# Shaping a minibinder for ribosomal protein eL38

A phenylalanine, flanked in sequence by an arginine and a leucine, stood out at a site otherwise rich in lysines. The site belonged to the large ribosomal subunit protein eL38 from Chrysomeloidea, and the binder was a helical miniprotein of 86 residues.

Target sequence: MRAIHLIRNSRRTQISVFLIPVKMPRELTEIKEFLLTARRKDAKSVKIKKNSENTKFKVRCSRFLYTLVITDKEKAEKLKQSLPPGLQVKEVK

Starting binder: DDEEEELERLLRRMERNMNNGLDDFYDKFDDEFKSIKDFSRFVKLFQKMVEYLINEELDKAYKMYKLMLKIGSRRVVYEFFKIFLA

Predicted complex (target, then binder):
């Protein structure tokens, strides 16, 4: 750890610059909201992860990853078929 | 001075790695967290832990680490540190 010496100087404003602004992933709650997000010009790809109890749809946009969790298998299949045709879709696991 | 510059480079690299990689980490390990809110809290605890380490408040840094372990498993915390603390 090489942090020890930074504290000795009167550069406390420099220490506050170390606060990291972070891009947190975001969760969507509605299918309509996910489809609107997937149709954005900056939407790059969609990952579909099927788990035993749910299916997760994740759309990667320029700034954020958006995740929708669906437990109803019929709704998940309908959503998969409703994705924009030009969007890269990858099924994982 | 050289040590101060090295710390600044390390912190800027850590910031870039987190901004570029947190959602990929969550994408890979989301089943390890109860919710995205828990992951957000986990990340904020990590940030606070790093801040305490920089300020040499090791007892407070350790408390943040212990709180991270209440949210994520030891394996998930290890994987997170491997990516973002290295």
């Amino acid at each position: 750890m090489r942090a020890i010496h930074l504290i000795r100087n009167s550069r406390r404003t420099q220490i506050s610059v170390f606060l990291i602004p972070v891009k947190m992933p975001r969760e969507l709650t509605e299918i309509k909201e996910f489809l609107l997000t997937a149709r954005r010009k900056d939407a790059k790809s969609v990952k579909i992860k099927k788990n035993s109890e749910n299916t997760k749809f994740k759309v990667r946009c320029s700034r954020f990853l958006y995740t929708l969790v669906i437990t109803d298998k019929e709704k998940a299949e309908k959503l998969k078929q409703s994705l924009p045709p030009g969007l890269q879709v990858k099924e994982v696991k | 001075d050289d040590e101060e510059e090295e710390l600044e480079r390390l912190l800027r690299r850590m910031e870039r790695n987190m901004n570029n990689g947190l959602d990929d980490f969550y994408d890979k390990f989301d089943d390890e967290f109860k919710s995205i809110k828990d992951f957000s809290r986990f990340v904020k605890l990590f940030q606070k832990m790093v801040e305490y380490l920089i300020n040499e408040e090791l007892d407070k840094a350790y408390k943040m680490y212990k709180l991270m372990l209440k949210i994520g498993s030891r394996r998930v915390v290890y994987e997170f540190f491997k990516i973002f603390l290295a």

All complexes described here were modeled, and the binding outcomes are predictions drawn from them, not measurements. Each variant was compared with the parent sequence, meaning the best design up to that point. At the outset, the model could not place the binder on the target with confidence.

## The binder's first and second helices

The first variant combined D30Q, in the binder's first helix, with E56W, in a loop, and the model judged it less likely to bind. Each swap removed a negative charge, which may be unhelpful against such a basic target. With neither parent nor variant reliably placed, no contact could confirm this.

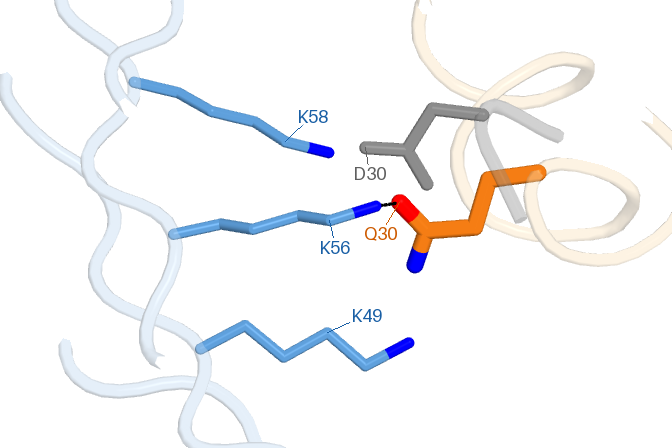
D30Q near target Lys49, Lys56 and Lys58, with the old side chain in gray, the new one in orange and target residues in blue. These views use one predicted model apiece and draw its polar contacts as dashes; the discussion ignores those that don't recur across predictions.

L11F with D27S, both in the first helix, also lowered the predicted chance of binding. A leucine became aromatic and an aspartate gave way to a small neutral residue, but the binder's position remained unresolved and the two effects could not be separated.

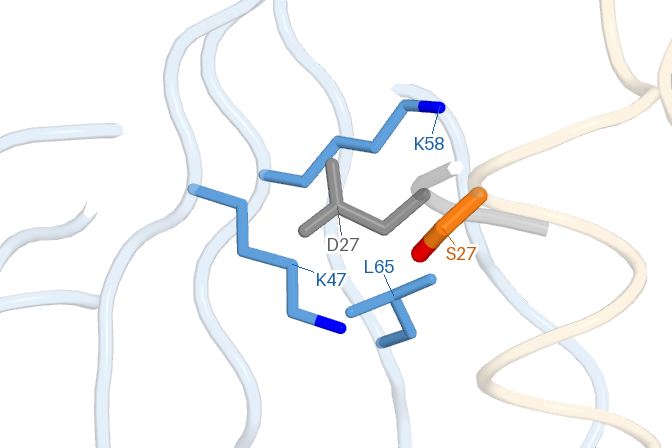
D27S beside target Lys47, Lys58 and Leu65.

Pairing E15D with D30S made binding less likely in the model as well. One acidic side chain in the first helix was shortened and another was lost. Again there was no dependable interface to interpret, and the starting sequence remained the parent.

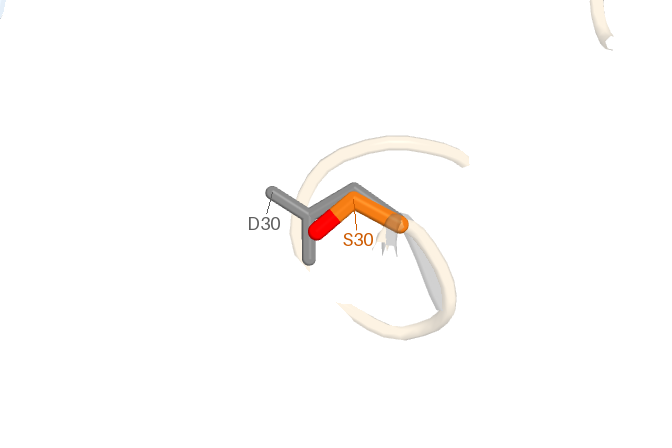
D30S, with the old binder laid onto the new pose and no target residue close enough to draw.

I36K, in the second helix, left the modeled likelihood of binding about the same. Neither the branched hydrocarbon of isoleucine nor the flexible, charged lysine gave a settled complex, and the swap was not kept.

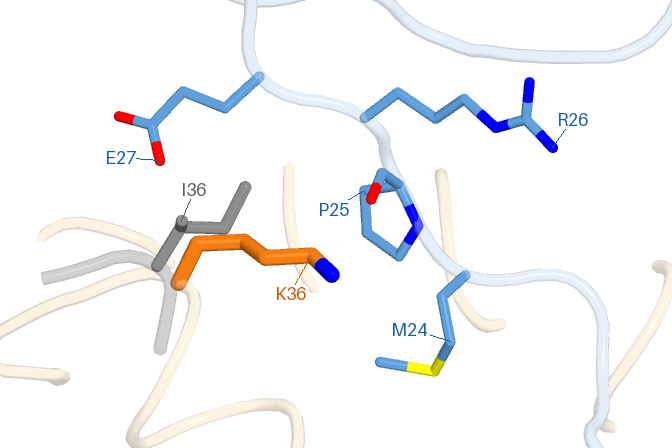
I36K near target Met24, Pro25, Arg26 and Glu27.

With E15N and I36F together, the binder became far more likely to bind, by the model. A defined complex appeared, in which binder Phe36 rested against target Pro25 and Glu27, while binder Asn15 grazed target Pro21 and Val22. Aromatic rings stack well on proline, so Phe36 plausibly supplied an anchor, although its share could not be separated from that of Asn15. Both swaps entered the parent sequence.

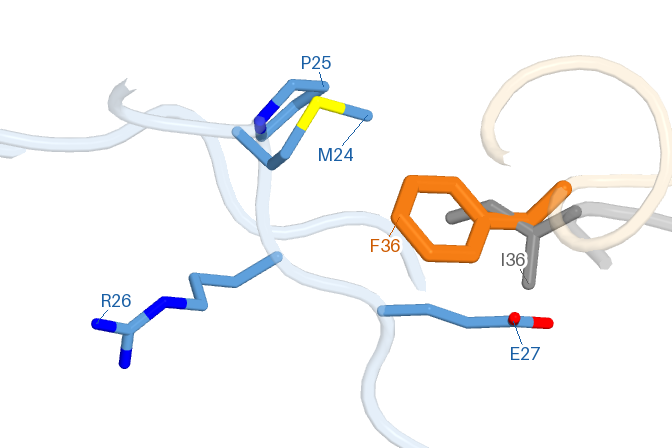
I36F beside target Met24, Pro25, Arg26 and Glu27.

## Around the target's Val22 loop and Ile15

The next variant carried L22F in the first helix and I54V in the second, and was predicted to be less likely to bind. Binder Phe22 lay against target Val22, as the leucine had. Binder Val54 still reached target Ile7 but no longer Ile15. Elsewhere, binder Met18 lost contact with target Val22, and binder Asp23 with target Phe64. The larger ring may have disturbed the fit along the loop, though either swap could have been responsible.

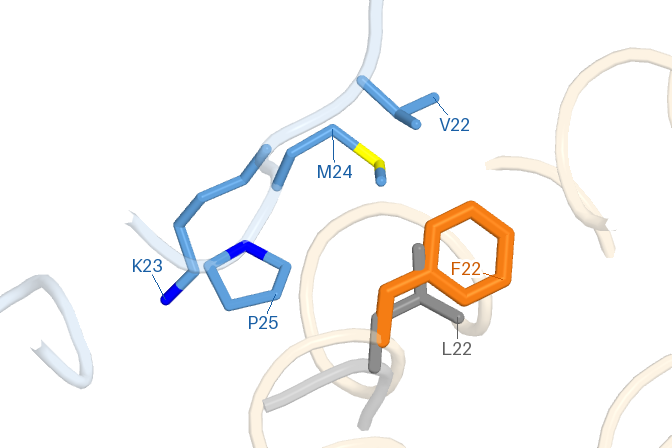
L22F beside target Val22, Lys23, Met24 and Pro25.

L7M and I54Y made no appreciable difference to how likely the model considered binding. Binder Leu7 had leaned on target Ile15, and binder Ile54 on target Ile7 and Ile15, whereas neither replacement held a consistent contact. That these contacts could vanish at no evident cost suggested that they were peripheral. The parent stayed as it was.

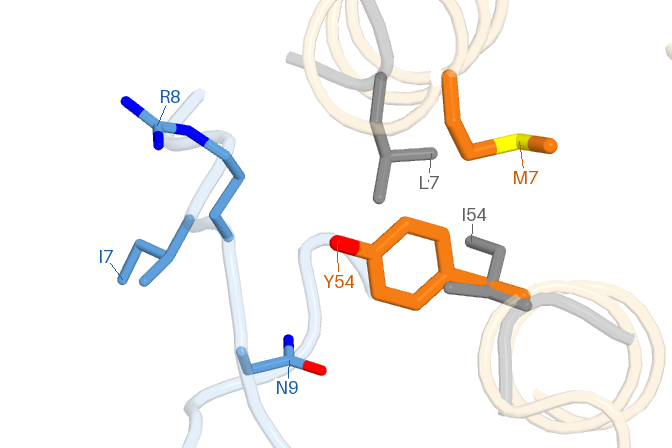
I54Y and L7M near target Ile7, Arg8 and Asn9, with the old binder laid onto the new pose.

A single swap in the first helix, N19S, raised the predicted likelihood of binding. Binder Asn19 had formed a hydrogen bond to the backbone of target Lys23. Serine preserved that bond and also nestled against the lysine. Its shorter side chain probably let the helix sit more snugly against the loop, and Ser19 was carried forward.

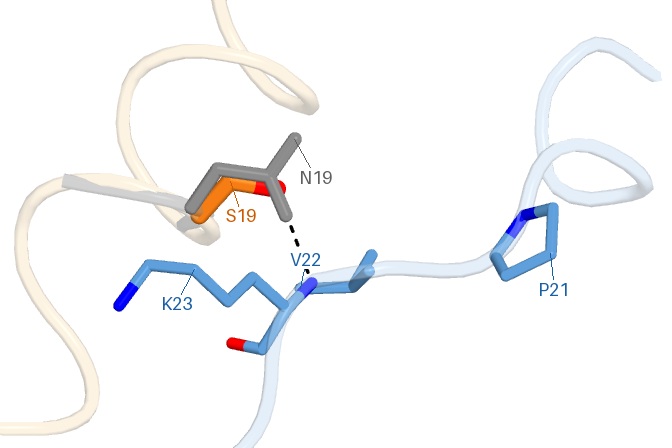
N19S beside target Pro21, Val22 and Lys23.

## The basic strands and the Pro25 patch

D23A with D27R, one turn apart on the first helix, produced a binder that the model rated far less likely to bind. In the parent, binder Asp23 had formed salt bridges with target Lys23 and Arg60, hydrogen-bonded to the backbone of Leu65, and lain against Pro25, Phe64 and Leu65. Binder Asp27 had paired with target Lys47, Lys58 and Arg60, touched Leu65, and made a backbone hydrogen bond with Lys58. The variant could no longer be placed reliably. Alanine offered no charge, and arginine would be expected to repel the basic cluster.

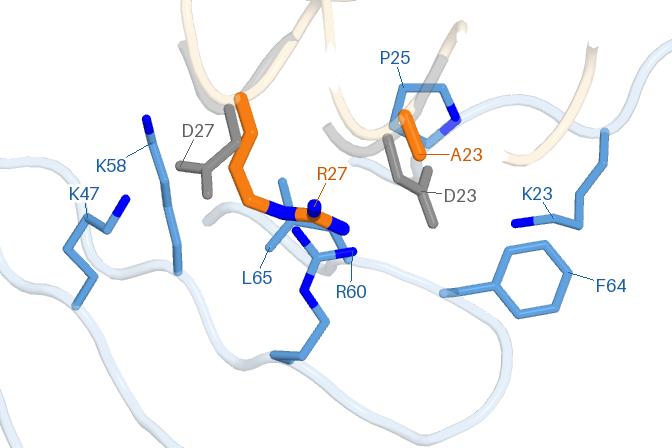
D23A and D27R, laid onto the earlier design's pose, among target Lys23, Pro25, Lys47, Lys58, Arg60, Phe64 and Leu65.

D27Y alone sharply reduced the modeled chance of binding. The defined complex was again lost, this time with binder Asp23 intact. Tyrosine can form hydrogen bonds, but it is bulky and neutral, and it apparently could not stand in for a compact carboxylate among target Lys47, Lys58 and Arg60.

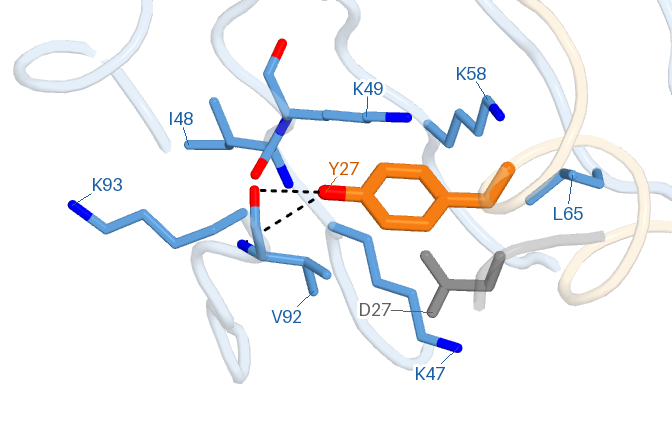
D27Y near target Lys47, Lys49, Lys58 and Leu65.

For D23L combined with F39H, binding was also predicted to be much less likely. Leucine resembles aspartate in shape but can form neither its salt bridges nor its side-chain hydrogen bond. In the second helix, binder Phe39 had covered target Met24 and Pro25, a nonpolar surface probably less suited to histidine. No trustworthy arrangement remained to show which loss mattered more.

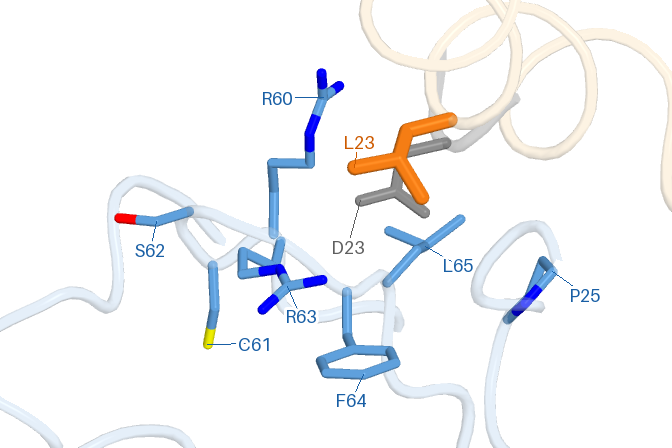
D23L near target Pro25, Arg60, Phe64 and Leu65.

Introducing E8I and F36L left the binder far less likely to bind in the model. Position 8, in the first helix, had no lasting contact before or after. Binder Leu36 still met target Pro25 and Glu27, and now Arg26 too. Further along, binder Glu4, Leu7 and Asn15 picked up contacts with target Ser10, Ile7 and Val17, respectively. However, binder Ser19 lost its hydrogen bond to target Lys23, and binder Asp23 lost both its salt bridge to that lysine and its contact with Phe64. The flat ring at position 36 may have helped align the central interface, though E8I could also have contributed.

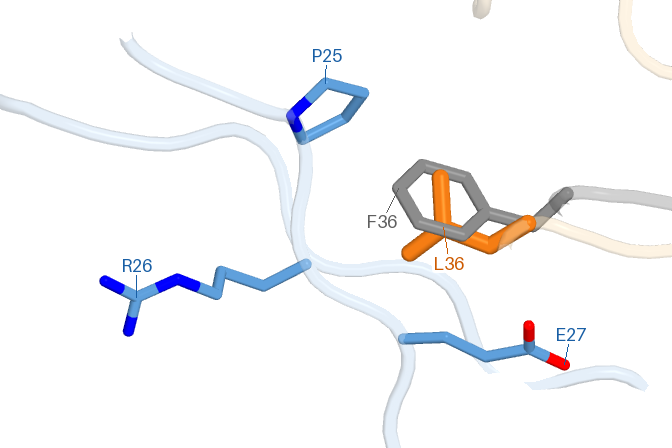
F36L beside target Pro25, Arg26 and Glu27.

## Target Phe18 and the loop beyond it

The adjacent second-helix swaps V50M and E51V made the binder more likely to bind, according to the model. Binder Met50 maintained the contact that valine had made with target Phe18. Binder Glu51 had only skimmed that ring, whereas Val51 sat against both Phe18 and Ile15. Binder Met14 also reached target Phe18, and binder Glu4 gained hydrogen bonds with target Ser10 and Gln14. Better nonpolar cover for the ring was a reasonable explanation, and the two swaps joined the parent sequence together.

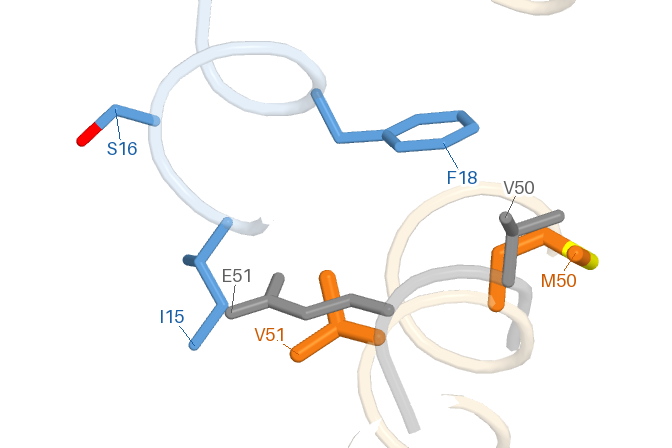
E51V and V50M beside target Ile15, Ser16 and Phe18.

D23V with Q47Y brought a large drop in the predicted likelihood of binding. Binder Val23 stayed against target Pro25 and Leu65 but lacked the salt bridge to Lys23, the hydrogen bond to the Leu65 backbone and the contact with Phe64. In the second helix, binder Tyr47 retained glutamine's contact with target Phe18 and extended to Pro21. The binder shifted, bringing its Leu22 against target Met24 and breaking the hydrogen bonds of its Glu4 and Ser19. Added nonpolar contact seemed a poor exchange for those polar links.

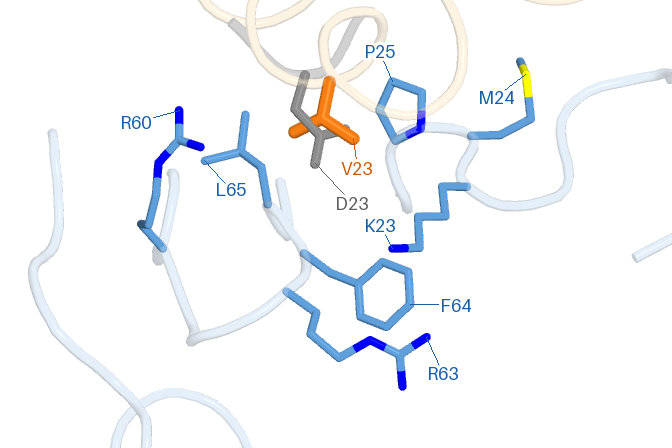
D23V among target Lys23, Pro25, Arg60, Phe64 and Leu65.

When D23L was paired with F36S, the model found binding far less likely. The variant lacked both the carboxylate that had engaged target Lys23 and Leu65 and the ring that had rested on target Pro25 and Glu27. It had no well-defined position on the target, and either loss might have been enough.

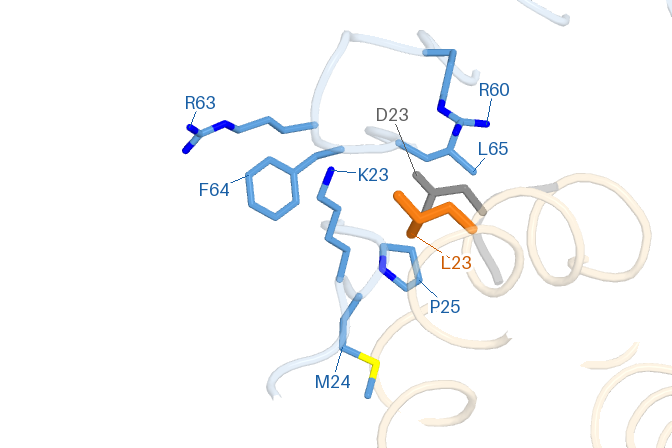
D23L near target Lys23, Pro25, Arg60, Phe64 and Leu65.

S19N restored the original residue at that position and made binding less likely, by the model. Binder Asn19 kept the backbone hydrogen bond and the packing with target Lys23, and even added contact with Val22, while binder Glu4 lost its hydrogen bond to target Gln14. The contacts alone did not explain the decline. Still, serine had now been preferred in two backgrounds, consistent with a tight space beside the loop.

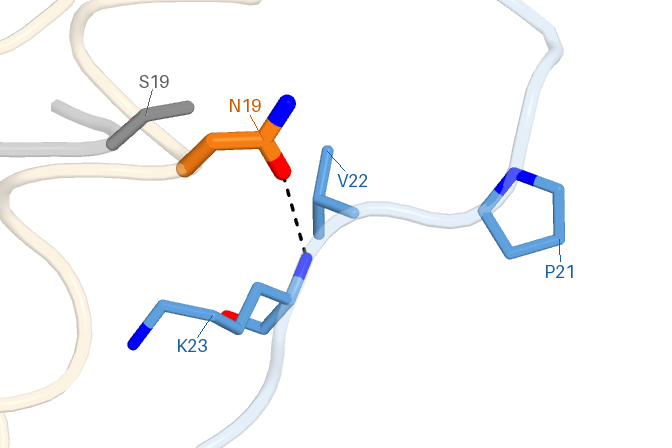
S19N beside target Pro21, Val22 and Lys23.

A variant with F36G and Q47W scored as much less likely to bind in the model. Glycine left no side chain to cover target Pro25 and might have loosened the second helix. Tryptophan put a much larger group where binder Gln47 had met target Phe18. The model could not settle on a complex, so neither explanation could be singled out.

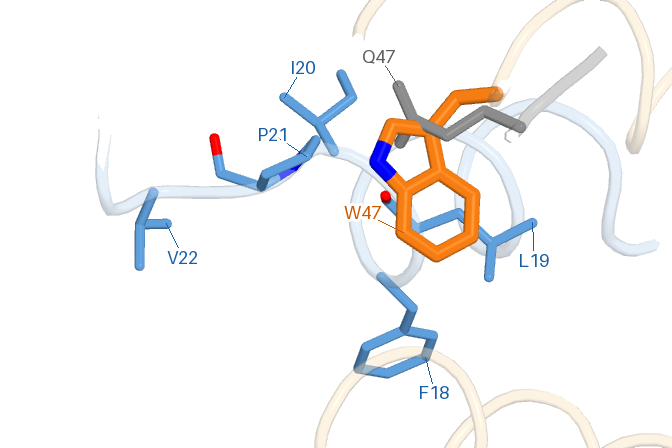
Q47W near target Phe18, Leu19, Ile20, Pro21 and Val22.

## The flanks and center of the interface

M18L in the first helix and N55Y in the second increased the modeled chance of binding. Binder Leu18 lay against target Val22, just as methionine had. Binder Asn55 had brushed target Arg11 and Ile15, and Tyr55 made similarly faint contact with Arg8. Binder Glu4 lost its hydrogen bonds to target Ser10 and Gln14, and binder Met14 left target Phe18, suggesting that these links were dispensable. Leucine's lower flexibility may have helped, but the contacts offered no clear reason for the gain. Both swaps were kept.

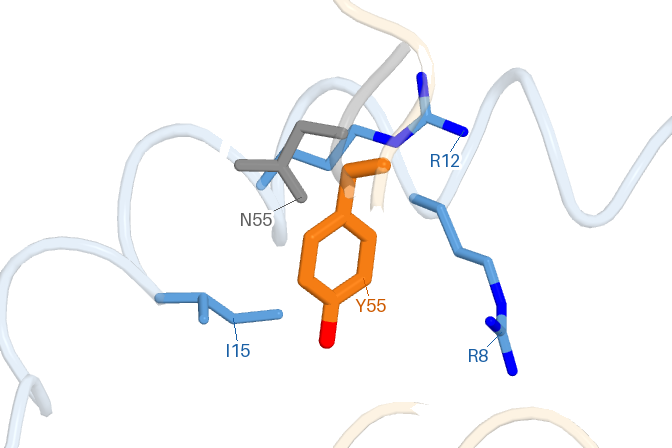
N55Y near target Arg8, Arg12 and Ile15, with the old binder laid onto the new pose.

N20K and D27L, both in the first helix, gave a variant predicted to be far less likely to bind. Position 20 had no persistent contact as either residue. Binder Leu27 lay against target Lys47, Lys58 and Leu65 and kept the backbone hydrogen bond with Lys58, but aspartate's salt bridges were gone. Binder Asp23 switched its salt bridge from target Lys23 to Arg60 and left Phe64, while binder Asp24 lost Arg60. As with tyrosine, filling the space seemed no substitute for supplying the charge, although the added lysine may have contributed.

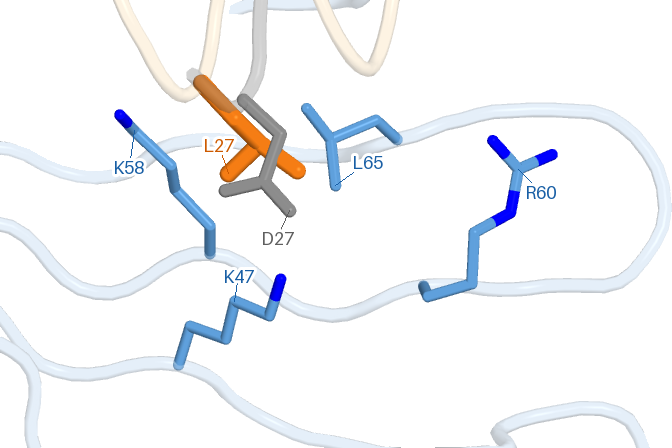
D27L among target Lys47, Lys58, Arg60 and Leu65.

## What the site asked of a binder

The best design carried E15N, M18L, N19S, I36F, V50M, E51V and N55Y. The model placed it confidently and rated it far more likely to bind than the starting sequence.

Final binder: DDEEEELERLLRRMNRNLSNGLDDFYDKFDDEFKSFKDFSRFVKLFQKMMVYLIYEELDKAYKMYKLMLKIGSRRVVYEFFKIFLA

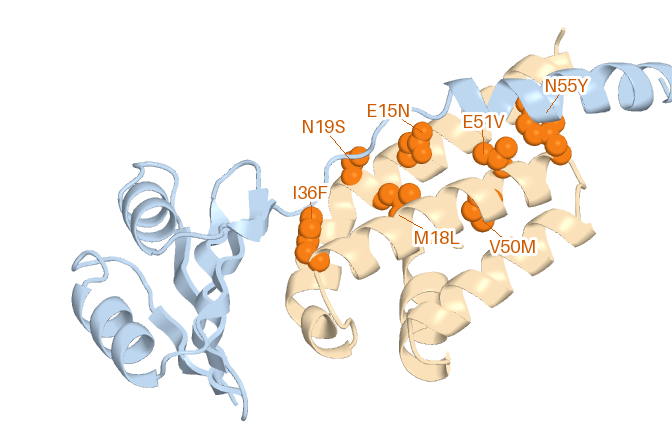
The final complex, with the target in pale blue, the binder in pale orange and side chains that differ from the start as orange spheres.

The predictions favored an acidic face on the binder's first helix. Asp27 engaged target Lys47, Lys58 and Arg60, and Asp23 linked target Lys23 with the Leu65 backbone while lying against Pro25 and Phe64. Binder Asp24 paired with target Arg60, Asp30 with target Lys56 and Lys58, and Asp31 with target Lys49 and Lys56, along with a hydrogen bond to Asn51. Every variant that replaced Asp23, Asp27 or Asp30 fared worse, although only D27Y tested such a swap alone.

Beside these charges, the model favored aromatic cover for target Pro25, supplied by binder Tyr26, Phe36 and Phe39, with Phe39 and Val43 against target Met24. Along the same loop, it preferred the small hydroxyl of binder Ser19 at the target's Lys23 backbone. Binder Asn15 and Leu18 met target Val22, Gln47 hydrogen-bonded to the target's Ile20 backbone, and Lys48 rested on target Leu19. Nonpolar residues at binder positions 50 and 51 were favored as a pair, though neither was among the final design's main contacts.

On these predictions, the changes to avoid were neutral or positive residues at binder positions 23 and 27 and, less certainly because they always came with another swap, the loss of phenylalanine at 36 or 39 and large aromatic residues at 47.